The target is TusB, a sulfurtransferase complex subunit from Gammaproteobacteria.

Target sequence: MPQLHLLNKFADHPRFTQCLNQTHAGDSIALTESGVLALPTGINWPEDVVIYALSADLEARGLSPLELPPFVHVIGYEQLVDLTLSTDKVVCW

Starting binder sequence: HKKFSNVVIEFPDEDFSKQQLLLIILIALKQVKKFAKEKPDDEEKEKIIEEFIEIIFDFVERLETSDNPLEAVQEFIEDINELFEKYQ

A model of the two together, with the target as the first chain:
């Protein structure tokens, strides 16, 4: 079963790099809080990993959909929590 | 490692944002709701939900009185797993 990584830190935080290094193919990363700010910065996300962004955090930071890579799934709180039902492990970075 | 029944939740950091704490509660709520729905007896379902609510209040109290949110989160997860074992 894939893992779900909840990542709330920006790319300059050591936990951001640690999260990406411990993410494997089939996993998901859900970006929250300051983590959403990494999306327009051209980071090379892990291959075969689904990337989500919490819509409330994008809105709070003024990020438009045009600033996001096209593969990013924008989701609400309920959808984010529902992802935990399909995973064996959640890591709260 | 601590886990809810069939899911492991890891916390590499000892500091938690408000959003992280609320998400932990919402994750637990979804897990408890799924667990309770699998029970055929409505009285048992109600007891599970009532006990979960008590666990939430205990968690909030620990967060208010403790300087160690990681310990409070770990105890919350332990209480949820004990609930699952009690009604297995």
């Amino acid at each position: 079963m894939p893992q779900l990584h909840l990542l709330n830190k920006f790319a300059d935080h050591p936990r951001f790099t640690q999260c990406l290094n411990q993410t494997h193919a089939g996993d998901s990363i859900a970006l929250t809080e300051s983590g959403v700010l990494a999306l327009p910065t051209g980071i090379n996300w892990p291959e075969d990993v689904v990337i989500y962004a919490l819509s409330a955090d994008l809105e709070a930071r003024g990020l438009s959909p045009l600033e996001l890579p096209p593969f990013v799934h924008v989701i609400g709180y309920e959808q984010l929590v529902d992802l935990t039902l399909s995973t064996d492990k959640v890591v709260c970075w | 490692h601590k886990k809810f029944s069939n899911v492991v939740i890891e916390f590499p950091d000892e500091d938690f944002s408000k959003q992280q704490l609320l998400l932990i509660i919402l994750i637990a709520l979804k897990q408890v709701k799924k667990f309770a729905k699998e029970k055929p007896d409505d009285e048992e379902k109600e007891k599970i939900i009532e006990e979960f609510i008590e666990i939430i209040f205990d968690f909030v109290e620990r967060l208010e009185t403790s300087d160690n949110p990681l310990e409070a989160v770990q105890e919350f997860i332990e209480d949820i797993n004990e609930l699952f074992e009690k009604y297995q």

All structures and binding outcomes here come from computer predictions, with nothing measured in the lab.

## Either side of the strand

What happens with Val7 to Ile and Pro12 to Val, in the loops flanking the binder's first strand? Val7 rests against the target's Asp88, while Pro12 contacts its Arg15, Val91 and Trp93.

Predicted affinity is higher, making this the best design so far. Ile7 has no lasting contact, but Val12 gains a backbone hydrogen bond with the target's Cys92. Proline lacks a backbone NH, so replacing it may extend the strand pairing, though the swaps are not tested separately.

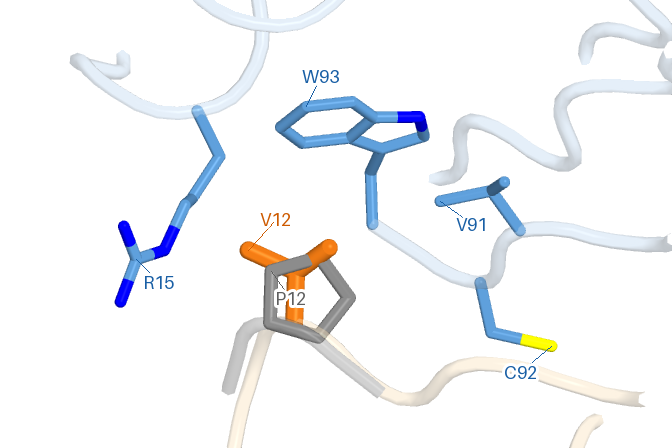
Pro12 to Val beside target Arg15, Val91, Cys92 and Trp93, with the old side chain gray, the new one orange and target residues blue. Only one of the repeated predictions is pictured each time, with dashes for its possible hydrogen bonds; the discussion ignores those that don't recur across predictions.

## Strand and helix together

How does the binder take Phe11 to Arg, Val12 to Leu, Leu26 to Lys and Ile27 to Gln? Phe11 and Val12 both touch target Cys92, while Leu26 and Ile27, in the first helix, meet target Val81 and Thr84.

This candidate is a far poorer predicted binder, with no reliable placement on the target. Losing several hydrophobic side chains at once is a plausible cause.

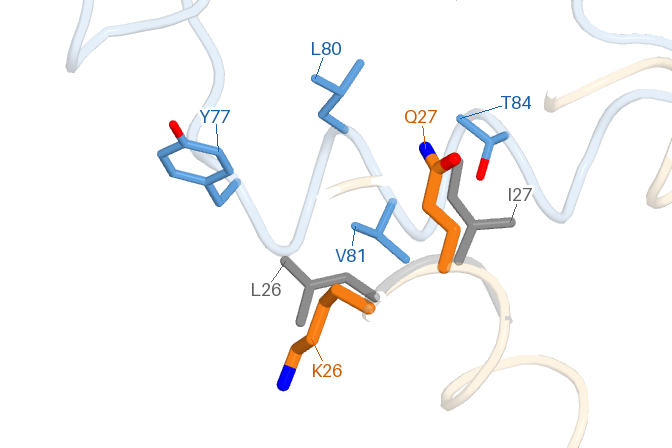
Leu26 to Lys and Ile27 to Gln, overlaid on the earlier pose near target Tyr77, Leu80, Val81 and Thr84.

## Position 26

What about Leu26 to Pro, changing only the helix residue that leans on target Val81?

The swap is computed to be strongly unfavorable, and the complex again has no trustworthy arrangement. Proline interrupts helical hydrogen bonding and probably distorts this helix.

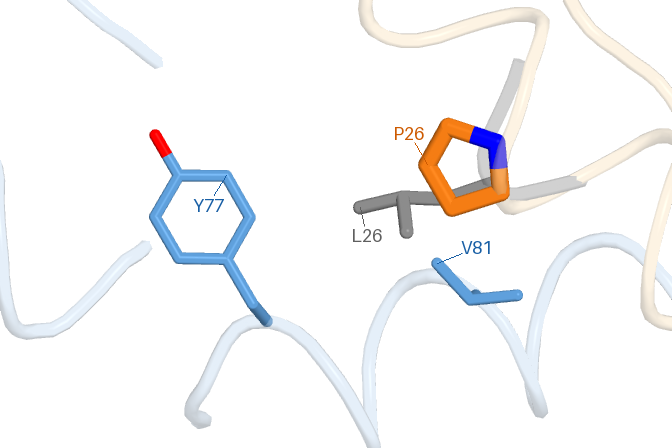
Leu26 to Pro, overlaid on the earlier pose near target Tyr77 and Val81.

## A shorter amide

Does Gln20 to Asn matter, when this helix residue only grazes target Asn8 and Glu33?

It does: predicted affinity is lower. Asn20 brushes target Asn8 and Cys92, while the binder's Ile9 and Val12 lose their packing against Val90 and Cys92. Glutamine's reach may help seat the neighboring strand.

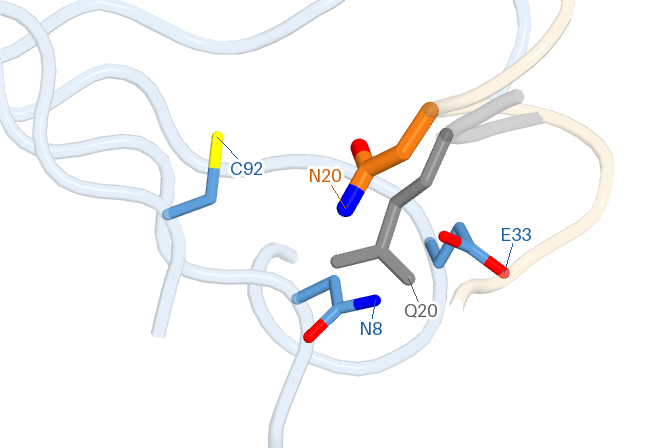
Gln20 to Asn near target Asn8, Glu33 and Cys92.

## Further along the helix

What comes of Lys34 to Arg, where the binder has no consistent target contact?

The result is a better predicted binder, and Arg34 stays. It forms a salt bridge with target Asp82 and lies against Leu85. Arginine's longer side chain and broad charged tip probably reach the acid more easily.

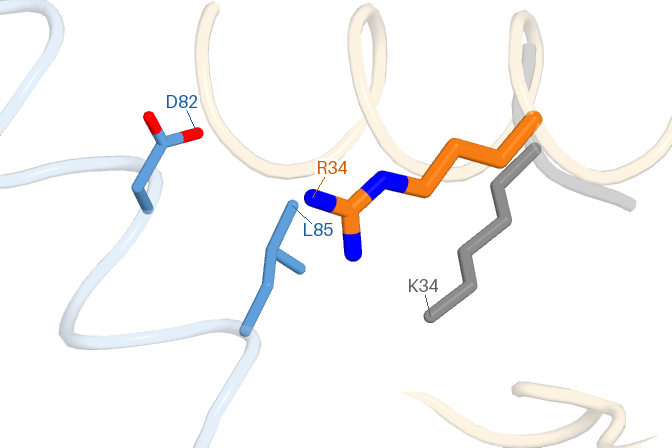
Lys34 to Arg beside target Asp82 and Leu85.

## The strand's aromatic ring

How does Phe11 to Leu fare, given that the ring sits against target Cys92?

Predicted affinity is about the same, so Phe11 remains. Leu11 hardly reaches Cys92, and gains elsewhere may offset losses such as the binder's Arg34 salt bridge.

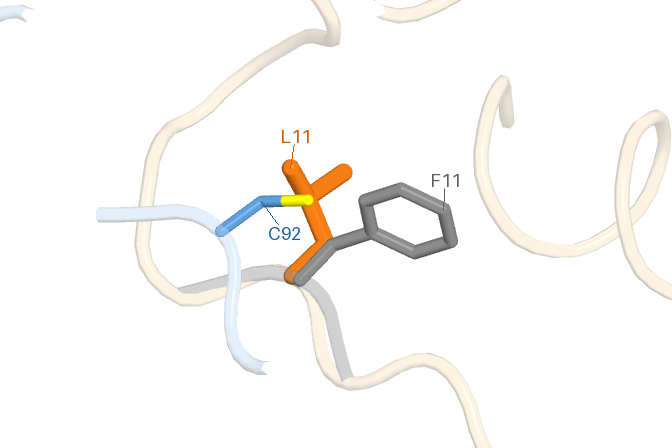
Phe11 to Leu next to target Cys92.

## The loop before the helix

Ser17 hydrogen-bonds to target Glu33, so what does Ser17 to Asn do?

Predicted affinity falls sharply. Asn17 keeps the bond, and the binder's Ile27 loses touch with target Val81, which hardly explains so large a drop. Serine's small size may suit this spot.

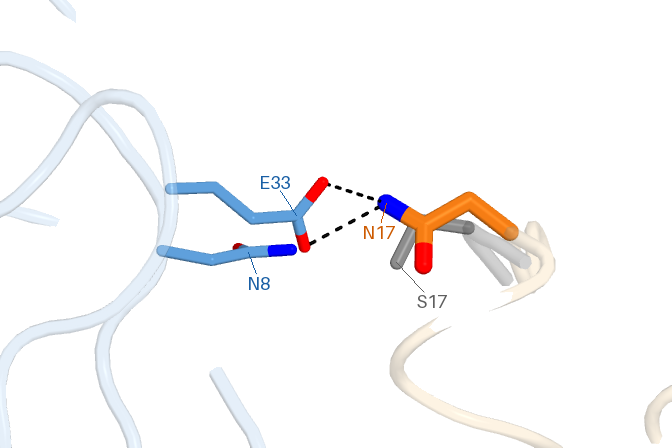
Ser17 to Asn near target Asn8 and Glu33.

## The binder's front end

What follows from Phe4 to Ser and Ile9 to Lys? Phe4, in a loop, makes no regular target contact, and the strand's Ile9 nestles against target Val90.

The pair is computed to be unfavorable. Ser4 stays clear of the target, while Lys9 contacts Asp88 and takes over the backbone bond to Val90 from binder Val8. The strand seems to shift, perhaps for want of a hydrophobic anchor.

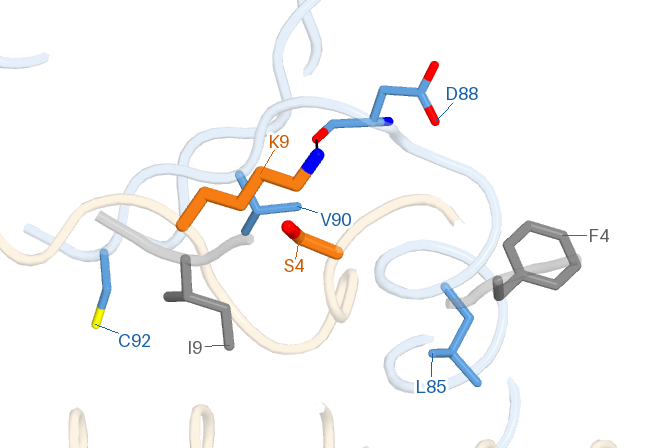
Ile9 to Lys and Phe4 to Ser, with target Leu85, Asp88, Val90 and Cys92.

## Neighboring glutamines

How do Gln19 to Leu and Gln20 to Gly work together? Gln19 touches target Glu33 and hydrogen-bonds to Asp57 and Tyr77, while Gln20 makes only glancing contacts.

They give a much poorer predicted binder. Leu19 meets target Thr32 and Tyr77 without hydrogen bonds, and Gly20 loses contact. Glycine may loosen the helix, but either swap could contribute.

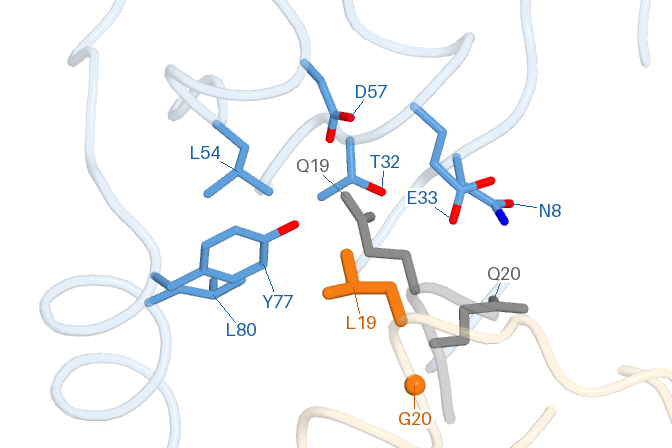
Gln19 to Leu and Gln20 to Gly among target residues including Asn8, Thr32, Glu33, Asp57 and Tyr77.

## Across the interface

What about Val8 to Ala, Glu10 to Phe, Gln20 to Asn and Leu26 to Arg? Val8 touches target Lys89 and Glu10 forms a salt bridge with it, while the two helix residues only skim the target.

Predicted affinity drops. The strand keeps its backbone bonds but loses the salt bridge, and Arg26 lies against target Tyr77. Asn20, already unfavorable alone, may account for some of the decline.

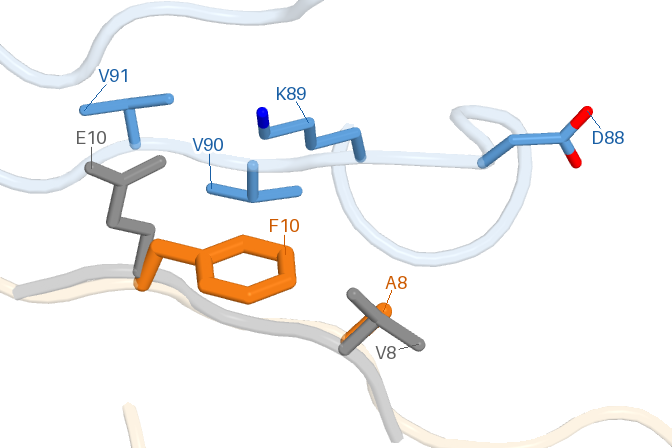
Glu10 to Phe and Val8 to Ala beside target Asp88, Lys89, Val90 and Val91.

## Position 8

What does Val8 to Lys do, where valine touches target Lys89 and makes a backbone bond with Val90?

It is computed to be favorable and joins the best design so far. Lys8 only brushes target Asp88 and Val90, while binder Ile27 gains contact with Leu85. Attraction to Asp88 may help, but the contacts offer no clear explanation.

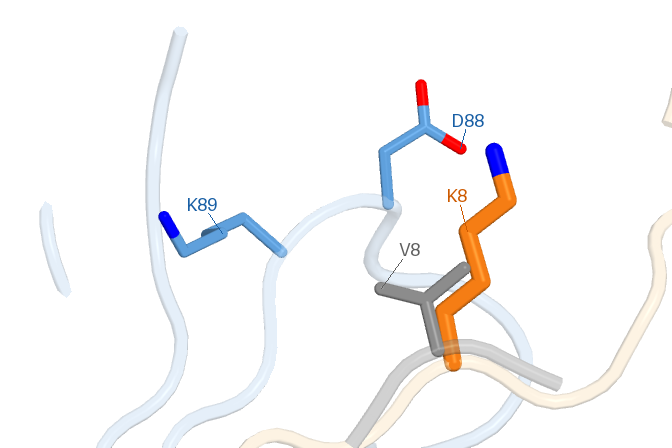
Val8 to Lys near target Asp88 and Lys89.

## Leucine at position 20

Gln20 now sits lightly against target Asn8, Glu33 and Cys92, so how does Gln20 to Leu compare?

This candidate is a poorer predicted binder, although Leu20 settles against Cys92. Together with the asparagine result, that suggests this partly polar site prefers both length and a polar tip.

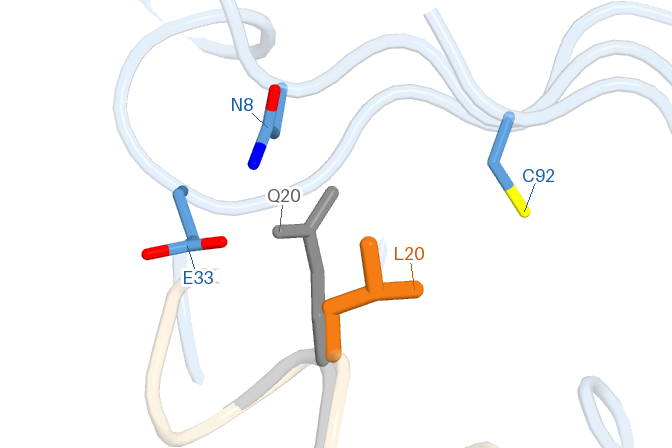
Gln20 to Leu near target Asn8, Glu33 and Cys92.

## Loops and helix

What results from Ser5 to Lys, Val12 to Lys, Gln19 to Pro and Gln31 to Ala? Ser5 has no stable contact, Val12 meets target Arg15, Cys92 and Trp93, Gln19 bonds to Asp57 and Tyr77, and Gln31 touches Leu85.

Predicted affinity rises, and all four carry forward. Lys5 forms a salt bridge with target Asp88, and Lys12 lies along Val91 and Trp93 while keeping the Cys92 backbone bond. Ala31 still touches Leu85. Pro19 rests on Glu33 without glutamine's hydrogen bonds, probably tolerated because proline suits a helix's first turn. No single swap can take the credit.

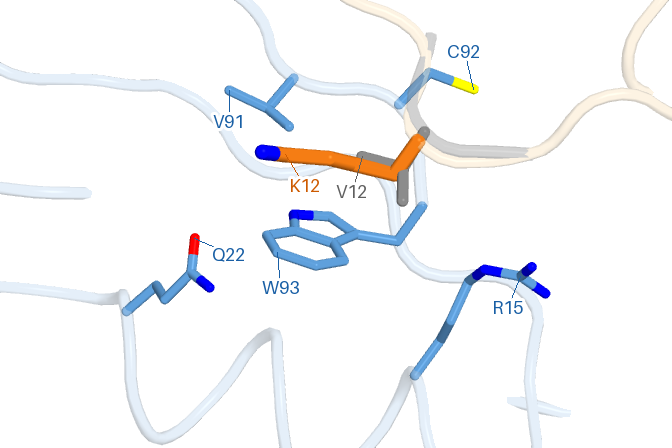
Val12 to Lys among target Arg15, Gln22, Val91, Cys92 and Trp93.

## Position 22

Does Leu22 to Met matter, at a helix position without persistent target contact?

Predicted affinity is essentially unchanged, so Leu22 stays. Methionine is similarly hydrophobic and does not engage the target either.

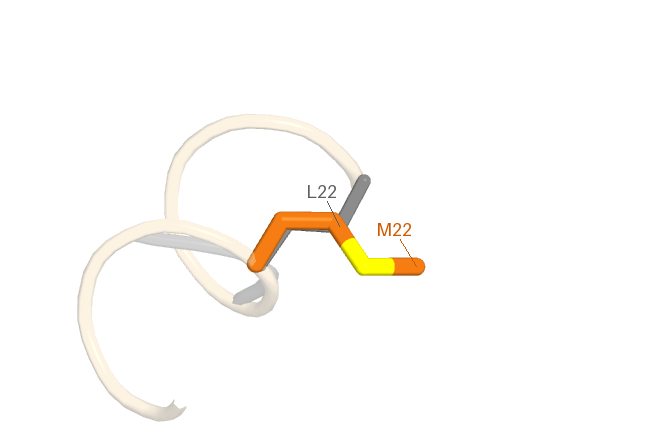
Leu22 to Met, with no target residue close enough to show.

## Side chains facing the target

How about Glu10 to Gln, Leu23 to Phe, Ile27 to Leu and Lys30 to Arg? Glu10 pairs with target Lys89, Leu23 touches Tyr77 and Leu80, Ile27 covers Val81, Thr84 and Leu85, and Lys30 bridges Glu78 and Asp82.

The combination is computed to be roughly neutral and is set aside. Leu27 and Arg30 keep their predecessors' partners, Phe23 also reaches Val81 and Thr84, and Gln10 loses the salt bridge. Gains and losses may cancel.

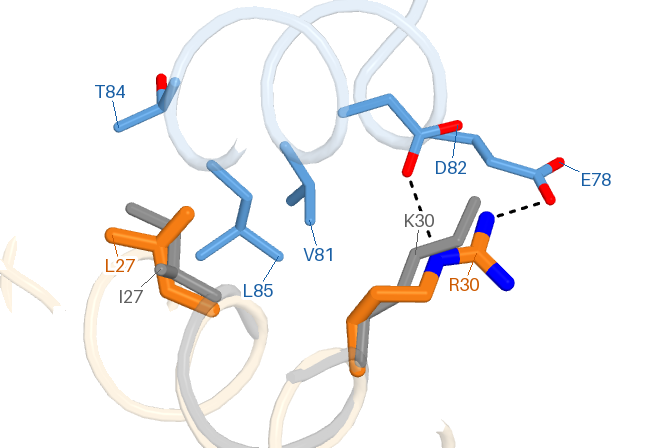
Lys30 to Arg and Ile27 to Leu beside target Glu78, Val81, Asp82, Thr84 and Leu85.

## The third helix

What does Gln74 to Glu change, at a binder position away from the interface?

Predicted affinity holds about level, and Gln74 is retained. The new charge finds no target partner.

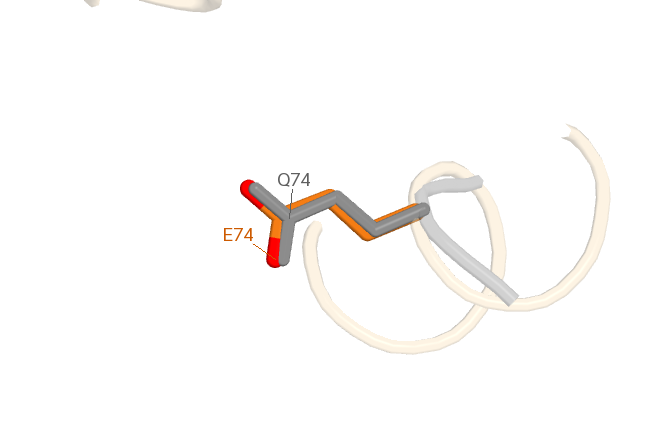
Gln74 to Glu, with no target residue near enough to draw.

## What TusB wants

The best design overall carries Lys5, Ile7, Lys8, Lys12, Pro19, Ala31 and Arg34. It is a far better predicted binder than the start, with a confidently modelled interface.

Final sequence: HKKFKNIKIEFKDEDFSKPQLLLIILIALKAVKRFAKEKPDDEEKEKIIEEFIEIIFDFVERLETSDNPLEAVQEFIEDINELFEKYQ

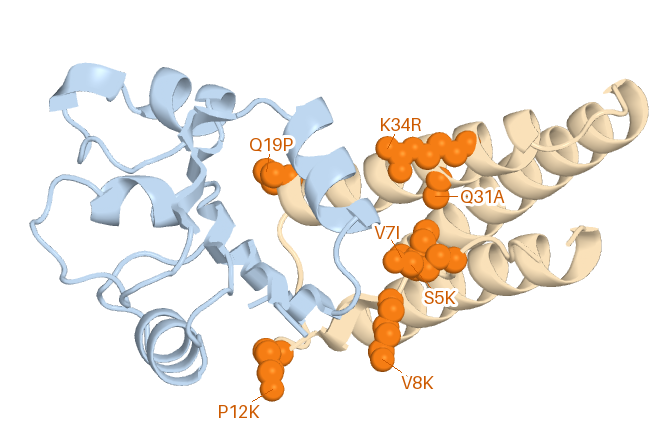
The final complex, with the target pale blue, the binder pale orange and side chains that differ from the start as orange spheres.

The predictions favor a binder strand that pairs with the target's Val90 and Cys92, with a hydrophobic residue at position 9 and a backbone NH at 12. Along the helix, hydrophobic side chains at 23 and 27 cover the target's patch of Tyr77, Leu80, Val81, Thr84 and Leu85.

Complementary charges surround this core. The binder's Lys30 and Arg34 face the target's Glu78 and Asp82, Lys5 meets Asp88, Glu10 meets Lys89, and Asp13 meets Lys9 and Arg15. Arginine at 34 and lysine at 8 each raise predicted affinity alone.

The predictions also favor keeping the small Ser17 and the long, polar Gln20. They argue against proline in mid-helix and, less certainly, against trading the hydrophobic residues at 9, 26 and 27 for polar or charged ones.